# Reshaping a minibinder against a ubiquitin-like domain

The surface this binder covered was made of a short helix, the edge of a neighbouring sheet and the loops around them. It offered a stretch of nonpolar side chains, bordered by charged and polar groups. The target was a ubiquitin-like domain-containing protein from Eubacteriales, and the partner a helical minibinder of 67 residues. All structures and effects on binding described here were computed, and none was tested by experiment.

Target sequence: MNRERAVIYFTMRLKNGKKREVDLDVPLTITANELVVGLNSAYHLGINTEDIKHCFLKAENPIALLRGNKTLADYKVMNGTRITFVEGEQ

Starting binder: QQQEEEEEARRLRIYELFWLLRQIFASPGKPDSYVTLEQFEEFVRQNGGDPFKGFKAAVDFVAKQNQ

This is the structural model for those sequences.
């Protein structure tokens, strides 16, 4: 079902002052924890996923802290949602 | 019957996580390193049949091969 997926904008603000942005086509049926784990590994974000209860990503459009076992659909993530990681904030 | 529905739901979770892995690592500009569905299912089996733990192991494996 096509509306079960969204293109989101993933923005990374890294300690070396670098900023990376990628577009990701993600299923809305995945959980925040799954997204965090996947992005952490792919982009080497340095998130301690052994302590998953404290892991999160910031969302805009709508504004939310994506965490836990709620799905992206539960957070109302949609096409154009911006998801941001800022190194050093976790 | 209920167990068949639960197993179908588990298989759907595995396919959803496999799709997510493919989307994250198969985006334009990335190397063509990826995990087949069979390999992903093996990661799940090796992690006690837990789709999330298998997913974590699989994405860590792909990330290491892509550096």
């Amino acid at each position: 079902m096509n509306r079960e997926r969204a293109v989101i904008y993933f923005t990374m603000r890294l300690k070396n002052g670098k900023k990376r942005e990628v577009d990701l086509d993600v299923p809305l049926t995945i959980t925040a924890n799954e997204l965090v784990v996947g992005l952490n590994s792919a982009y080497h974000l340095g998130i301690n996923t052994e302590d998953i209860k404290h892991c999160f990503l910031k969302a805009e459009n709508p504004i939310a802290l994506l965490r836990g076992n709620k799905t992206l659909a539960d957070y109302k993530v949609m096409n154009g949602t911006r998801i941001t990681f800022v190194e050093g904030e976790q | 019957q209920q167990q068949e529905e639960e197993e179908e739901a588990r298989r759907l979770r595995i396919y959803e996580l496999f799709w997510l892995l493919r989307q994250i690592f198969a985006s334009p500009g990335k190397p063509d390193s990826y995990v087949t569905l069979e390999q992903f299912e093996e990661f799940v089996r090796q992690n006690g049949g837990d789709p999330f733990k298998g997913f974590k192991a699989a994405v860590d494996f792909v990330a290491k091969q892509n550096q």

The binder's first helix lay across the target's Pro27, Ile30 and Leu39, while its third helix met the target's Val37, Gly38 and Ser41. Every change below was made in the binder, and each mutant was built from, and compared with, the best design so far.

## Arg13 to Glu, Phe52 to Pro

Glutamate in place of Arg13, with proline in place of Phe52, produced a large predicted loss. The mutant could not be placed reliably on the target. Arg13 had formed a salt bridge with the target's Glu34, and Phe52 had rested on the target's Asn33, Glu34 and Val37. Charge repulsion from the glutamate or a helix distorted by proline could each have been responsible.

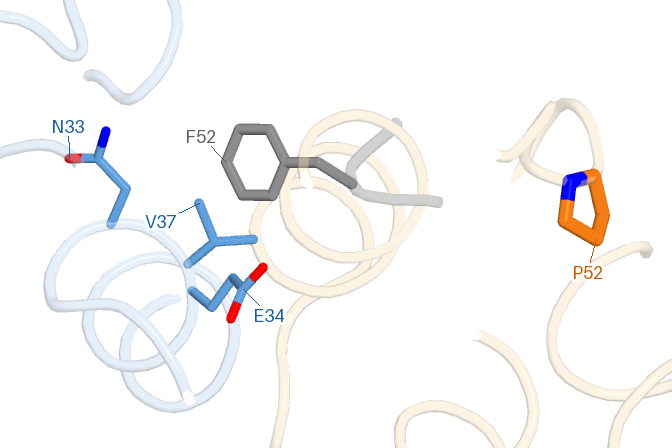
Proline in place of Phe52, laid onto the earlier design's pose by the target's Asn33, Glu34 and Val37, with the old side chain gray, the new one orange and target residues blue. Here and below, any dashes link polar atoms that lie close in one sampled model; only those that persist from model to model count as bonds in the text.

## Ala9 to Arg, Trp19 to Tyr

With arginine in place of Ala9 and tyrosine in place of Trp19, the modelled interaction got much stronger. Position 9 made no lasting target contact before or after. Tyr19 kept the tryptophan's packing against the target's Arg5 and Pro27 and added a hydrogen bond to the target's Asp25. A ring with a hydroxyl plausibly suited this partly polar spot, although the pairing left the credit uncertain. Both changes were carried forward.

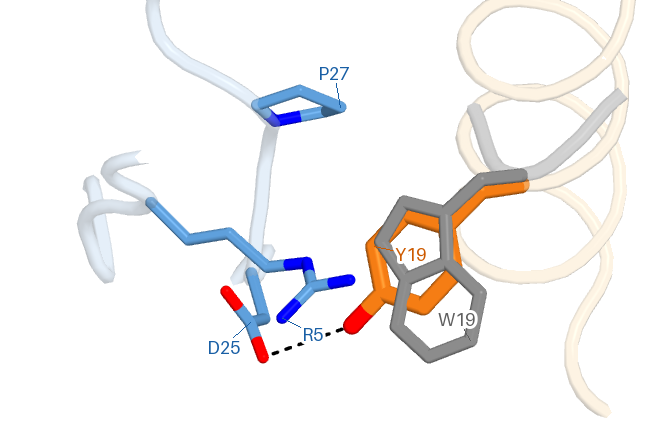
Tyrosine in place of Trp19, with the target's Arg5, Asp25 and Pro27.

## Val59 to Asn, Asp60 to Thr

Asparagine in place of Val59 and threonine in place of Asp60 were predicted to destabilize the complex severely. Valine had sat against the target's Gly38 and Ser41, whereas asparagine traded the glycine for Val37. Thr60 only grazed the target's Ser41, to which the aspartate had hydrogen-bonded. In the first helix, Tyr19 lost its hydrogen bond and Leu20 some packing, suggesting a wider shift in fit.

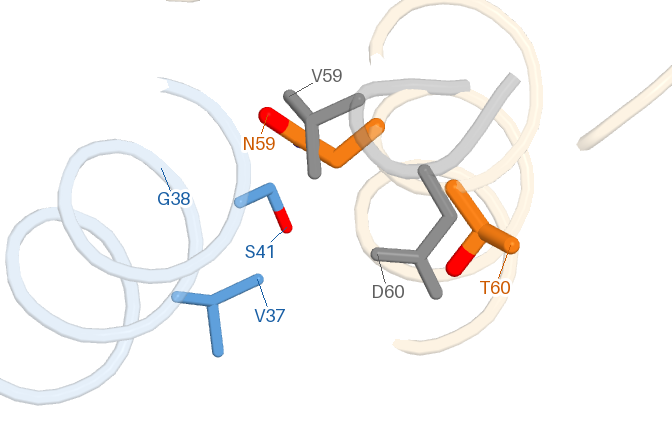
Asparagine in place of Val59 and threonine in place of Asp60, near the target's Val37, Gly38 and Ser41.

## Lys56 to Arg

Arginine in place of Lys56 performed about the same in silico, so lysine stayed. Both packed on the target's Val37. Arginine gave up a salt bridge to the target's Glu50 but touched its Thr49, hydrogen-bonding to both side chain and backbone. The two arrangements were apparently of similar value.

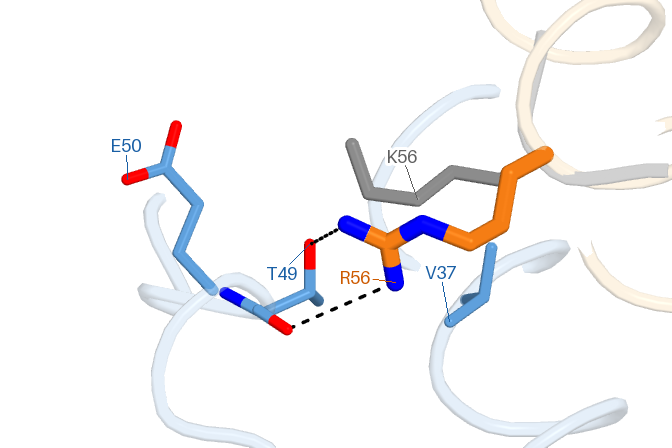
Arginine in place of Lys56, with the target's Val37, Thr49 and Glu50.

## Glu16 to Asp

The modelled interface improved with aspartate in place of Glu16. The shorter acid preserved the hydrogen bond to the target's Thr29, packed against its Pro27 and formed a salt bridge with its Arg3. The binder's Tyr19 also settled against the target's Asp25. Removing one methylene probably positioned the charge better, and this became the best design so far.

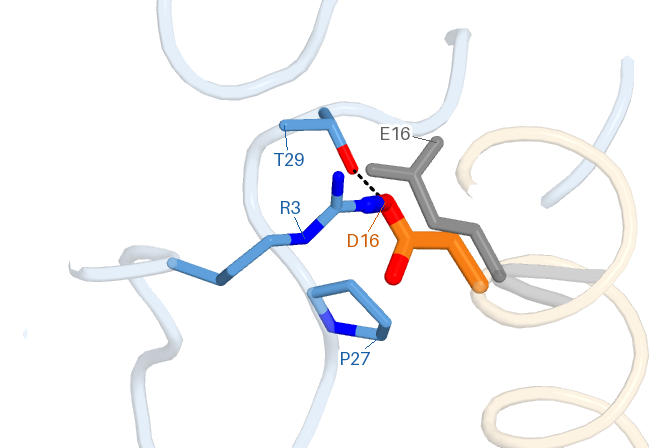
Aspartate in place of Glu16, beside the target's Arg3, Pro27 and Thr29.

## Phe52 to Val

Valine in place of Phe52 underperformed in silico. The ring had spanned the target's Asn33, Glu34, Val37 and Ile52, but valine only brushed Glu34. Being nonpolar was seemingly not enough here, since the side chain also needed reach.

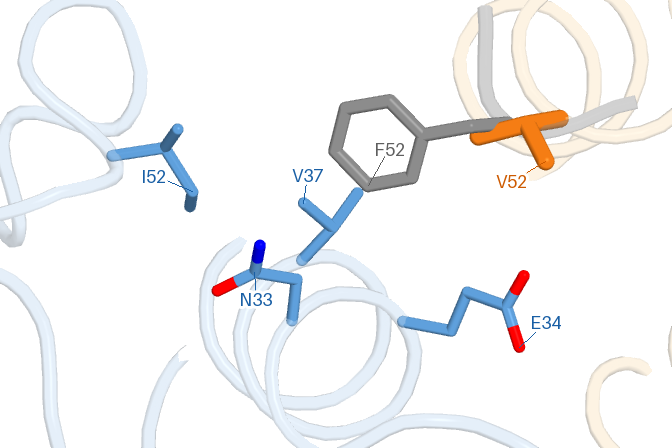
Valine in place of Phe52, with the target's Asn33, Glu34, Val37 and Ile52.

## Gln23 to Leu, Asp60 to Ala

Combining leucine in place of Gln23 with alanine in place of Asp60 made the modelled interface deteriorate sharply. No dependable binding arrangement emerged. Gln23 had lain against the target's Asp25, a charged neighbour likely to prefer an amide to a hydrocarbon. Alanine, meanwhile, could not reproduce the hydrogen bond to the target's Ser41. The two effects could not be separated.

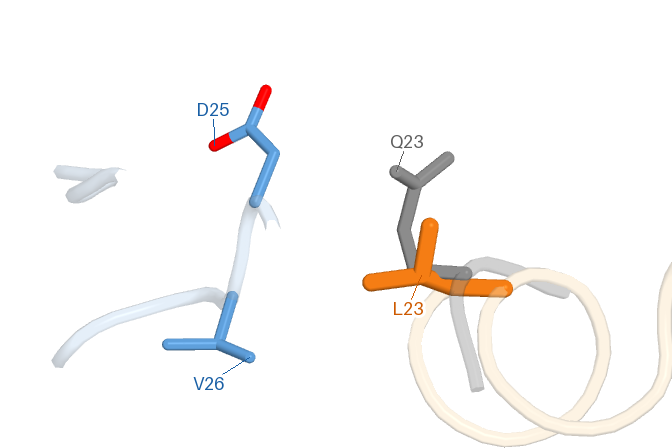
Leucine in place of Gln23, near the target's Asp25 and Val26.

## Val59 to Ile, Gln67 to Tyr

A large predicted loss followed from isoleucine in place of Val59 and tyrosine in place of Gln67. The terminal tyrosine touched the target's His44, as glutamine had. Ile59 stayed on the target's Ser41 but lost Gly38, while the binder's Arg13 gained a hydrogen bond to the backbone of the target's Thr29. Glycine lets a neighbouring helix come very close, so even an extra methylene may have spoiled the fit, though these modest differences did not fully explain the result.

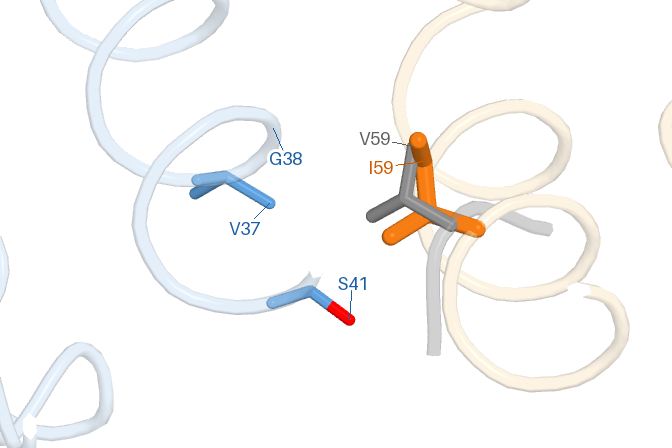
Isoleucine in place of Val59, with the target's Val37, Gly38 and Ser41.

## Gln3 to Asn

Asparagine in place of Gln3 brought no appreciable predicted gain or loss and was not kept. Neither amide, near the start of the first helix, made steady contact with the target.

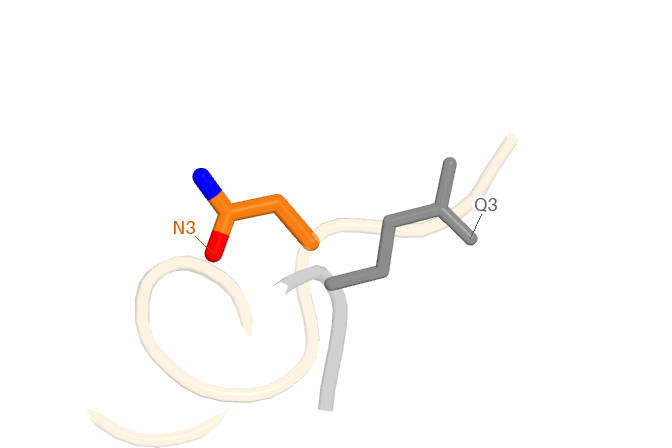
Asparagine in place of Gln3, with no target residue close enough to be drawn.

## Leu20 to Met, Phe25 to Leu

The modelled interaction got far weaker with methionine in place of Leu20 and leucine in place of Phe25. Each kept its partners, the target's Val26, Pro27 and Ile30 for Met20 and its Ala42 for Leu25. Despite some new packing elsewhere, the binder's Tyr19 and Gln23 stopped packing on the target's Asp25, and the binder's Ile24 left the target's Leu39. The altered shapes may have changed how the first helix sat.

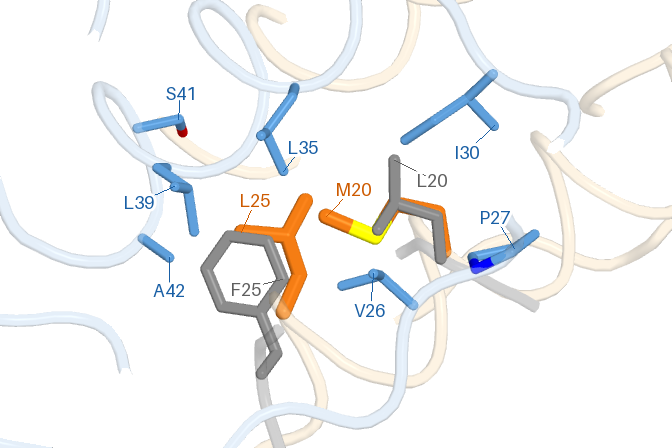
Methionine in place of Leu20 and leucine in place of Phe25, among the target's Val26, Pro27, Ile30, Leu35, Leu39, Ser41 and Ala42.

## Phe25 to Thr, Ala63 to Asn

Threonine in place of Phe25, alongside asparagine in place of Ala63, underperformed badly in silico. The small polar threonine no longer reached the target's Ala42. Asn63 gained a hydrogen bond to the target's Ser41, but the binder's Tyr19, Leu20 and Ile24 each lost some packing. The new bond apparently could not make up for a looser first helix.

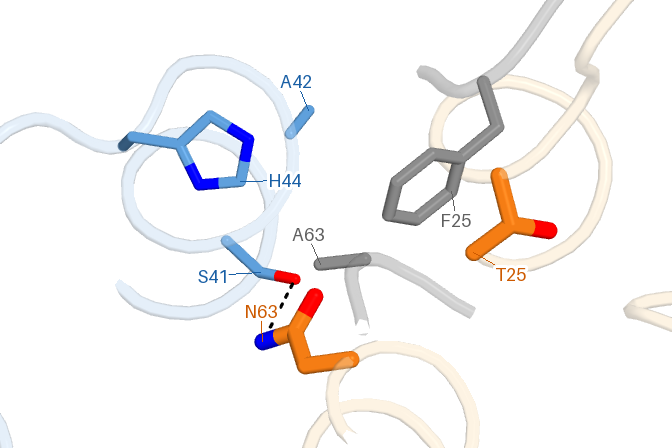
Asparagine in place of Ala63 and threonine in place of Phe25, near the target's Ser41, Ala42 and His44.

## Asp16 to Glu, Ala63 to Gln

Glutamate in place of Asp16 and glutamine in place of Ala63 were predicted to destabilize the complex greatly. The models gave no trustworthy placement. Asp16 had engaged the target's Arg3, Pro27 and Thr29, but earlier designs had docked with glutamate there, so the reversal alone seemed an insufficient explanation. Glutamine may have been too bulky where alanine had fitted against the target's Ser41.

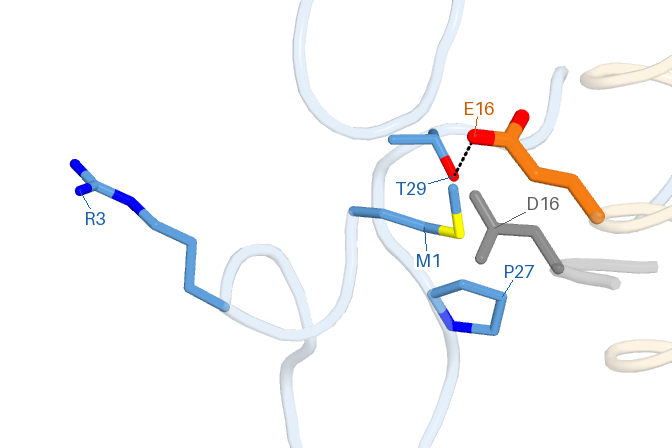
Glutamate in place of Asp16, with the target's Met1, Arg3, Pro27 and Thr29.

## Tyr19 to Phe, Phe52 to Asp

Phenylalanine in place of Tyr19, together with aspartate in place of Phe52, gave a steep predicted loss. Again the binder's position was uncertain. Phenylalanine lacked the hydroxyl that had been hydrogen-bonding to the target's Arg5 and Asp25. Aspartate replaced a broad packing surface with a negative charge where the target presented Glu34. Either change could have contributed.

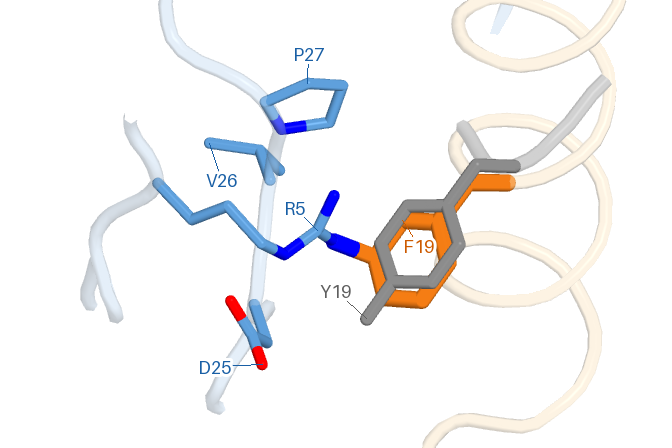
Phenylalanine in place of Tyr19, beside the target's Arg5, Asp25, Val26 and Pro27.

## Pro28 to Ala, Asp60 to Glu

Alanine in place of Pro28 and glutamate in place of Asp60 were predicted to stabilize the complex. Proline had made no steady target contact, but Ala28 packed on the target's Ala42 and Tyr43 and formed a backbone hydrogen bond with that tyrosine. The binder's Ser27 did likewise with Tyr43, and its Leu17 and Ile24 gained packing on the target's Ile30 and Leu24, respectively.

Glu60 lost the hydrogen bond to the target's Ser41 and sat near the like-charged Glu50. The benefit therefore probably came from removing proline, which has a constrained backbone and no amide hydrogen, although neither change was tried alone. Both entered the best design so far.

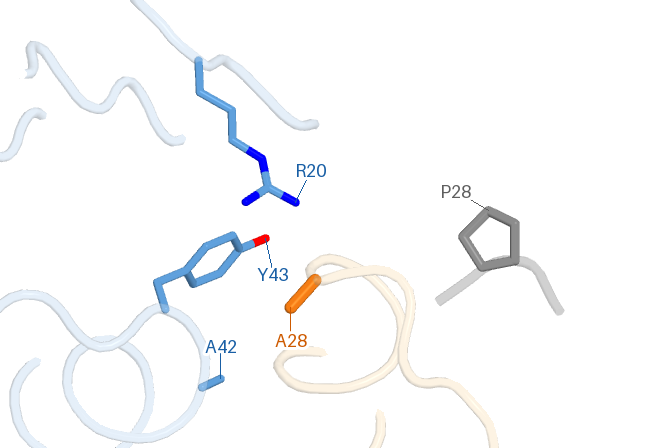
Alanine in place of Pro28, with the earlier binder laid onto the new pose near the target's Arg20, Ala42 and Tyr43.

## Phe25 to Glu, Phe55 to Leu

With glutamate in place of Phe25 and leucine in place of Phe55, the modelled interface deteriorated. Glu25 made no lasting contact where the ring had covered the target's Ser41 and Ala42. Leu55 held on to the target's Glu34 and Val37 but missed Gly38, as did the binder's Val59. Both changes removed aromatic packing from the target's helix.

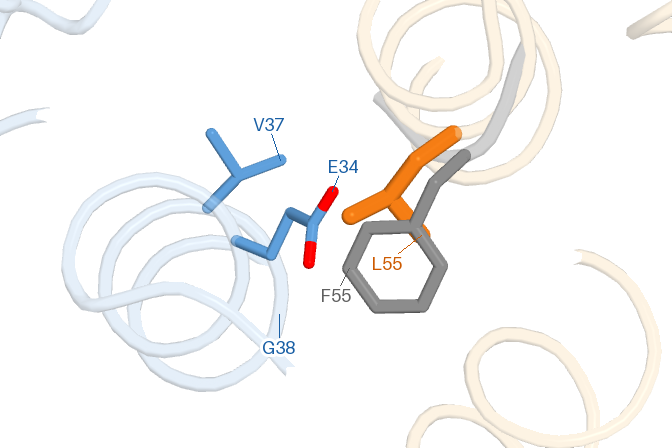
Leucine in place of Phe55, with the target's Glu34, Val37 and Gly38.

## Leu20 to Phe

Phenylalanine in place of Leu20 left the modelled interaction essentially unchanged, and leucine was retained. The ring kept the target's Val26, Pro27 and Ile30 and also reached Leu35. The binder's Ile24 exchanged the target's Leu24 for Ala42, while Tyr19 lost packing on the target's Asp25. There was room for a larger side chain, but gains and losses seemed to cancel.

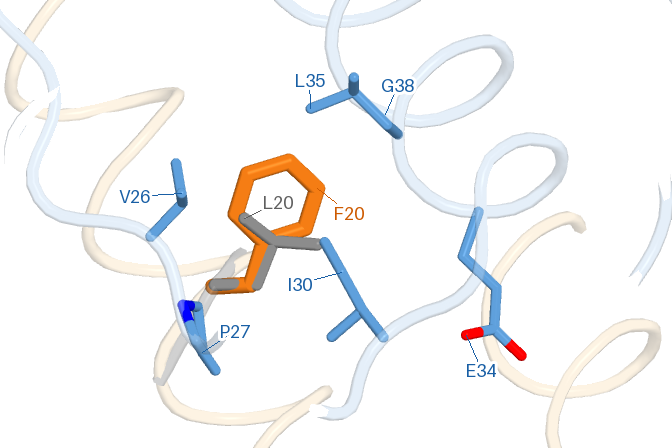
Phenylalanine in place of Leu20, among the target's Val26, Pro27, Ile30, Glu34, Leu35 and Gly38.

## Phe55 to Leu

On its own, leucine in place of Phe55 was predicted to destabilize the complex. Once more, both positions 55 and 59 lost the target's Gly38. The binder's Lys56 and Ala63 also shed packing, and new contacts elsewhere did not compensate. A flat ring likely covered the exposed backbone at the glycine better than a branched chain could. This change may thus have explained much of the earlier result with Glu25.

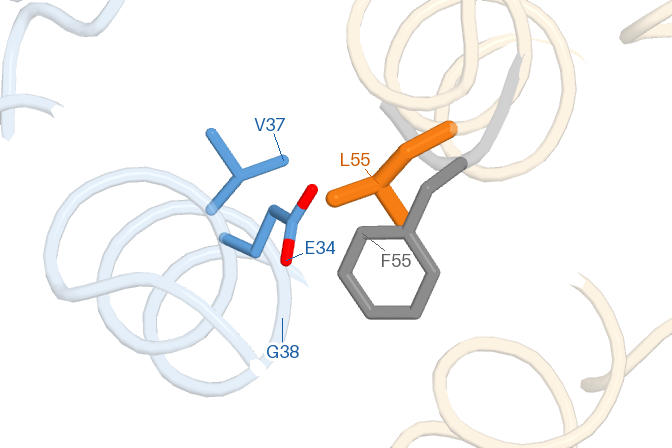
Leucine in place of Phe55, beside the target's Glu34, Val37 and Gly38.

## Gln23 to Phe, Ala28 to Phe

The mutant with phenylalanine in place of both Gln23 and Ala28 underperformed by a wide margin in silico. Phe23 touched the target's Leu24 as well as Asp25, and Phe28 still packed on the target's Ala42 and Tyr43. However, the backbone hydrogen bonds from binder positions 27 and 28 to Tyr43 disappeared. The added bulk may have held the end of the helix too far away.

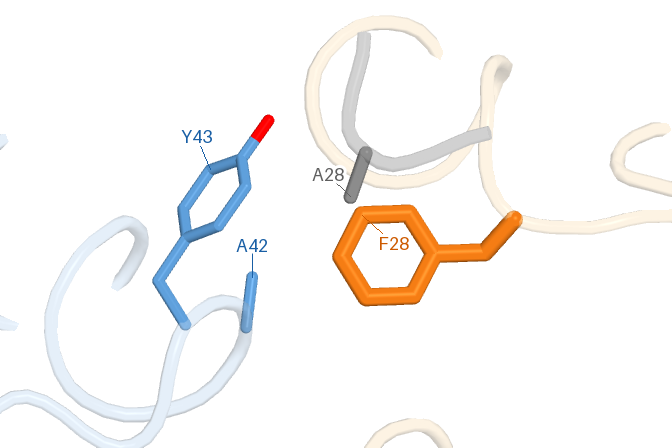
Phenylalanine in place of Ala28, with the earlier binder laid onto the new pose near the target's Ala42 and Tyr43.

## Val59 to Glu, Glu60 to Tyr

Glutamate in place of Val59 and tyrosine in place of Glu60 made the modelled interaction much weaker. Tyr60 removed the like-charge pairing with the target's Glu50 but found no steady partner. Glu59 lay on the target's Val37 and Ser41 and lost Gly38, just as the asparagine and isoleucine had. A longer, charged side chain probably fitted this close approach poorly.

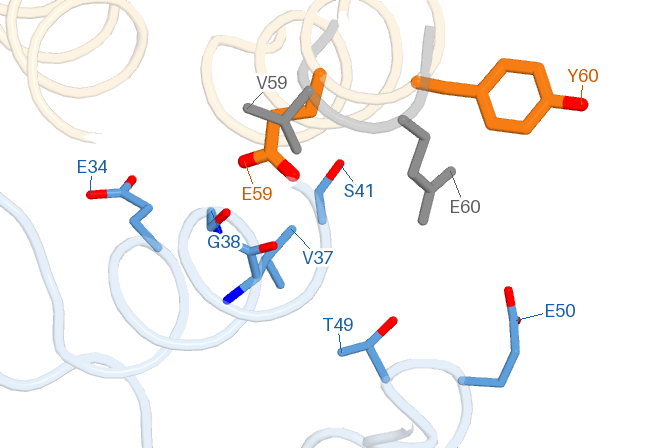
Glutamate in place of Val59 and tyrosine in place of Glu60, near the target's Glu34, Val37, Gly38, Ser41, Thr49 and Glu50.

## The best design overall

The best design carried Arg9, Asp16, Tyr19, Ala28 and Glu60. It far outperformed the starting binder in silico, and its interface was predicted with confidence. Asp16 still contacted the target's Pro27 and Thr29, although its salt bridge to Arg3 was absent from this model.

Final binder: QQQEEEEERRRLRIYDLFYLLRQIFASAGKPDSYVTLEQFEEFVRQNGGDPFKGFKAAVEFVAKQNQ

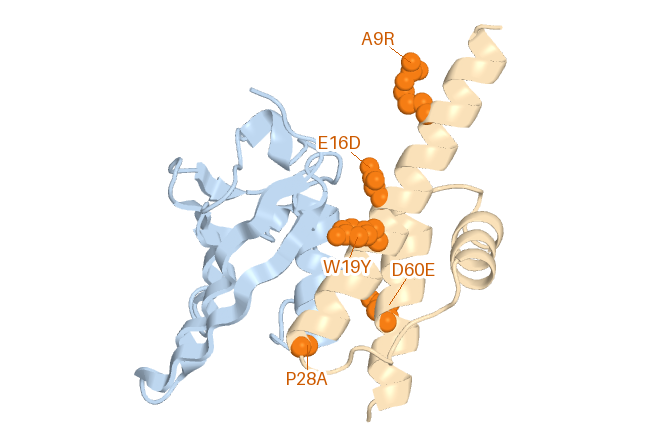
The whole final complex, with the target pale blue, the binder pale orange and the side chains that differ from the start as orange spheres.

## What this target wants from a binder

Along the first helix, the predictions favored a nonpolar centre with polar edges. The binder's Leu17, Leu20 and Ile24 covered the target's Val26, Pro27, Ile30 and Leu39, and position 20 accepted phenylalanine too. At the edges, they favored a short acid at 16, a hydroxyl-bearing ring at 19 and a small residue at 28 that let the backbone meet the target's Tyr43. Arg13, opposite the target's Glu34, and Gln23 and Phe25 looked worth keeping, though they were changed only in pairs.

On the third helix, single changes supported large aromatic side chains at 52 and 55, and either lysine or arginine at 56. Paired changes pointed less firmly to compact valine at 59 and alanine at 63. The hydrogen bond from position 60 appeared dispensable.

The predictions argued against shrinking the rings at 52 and 55, crowding positions 28 and 63, or placing acids opposite the target's Glu34. They also favored keeping the target's Gly38 closely covered, since every mutant seen to lose contact with it underperformed in silico.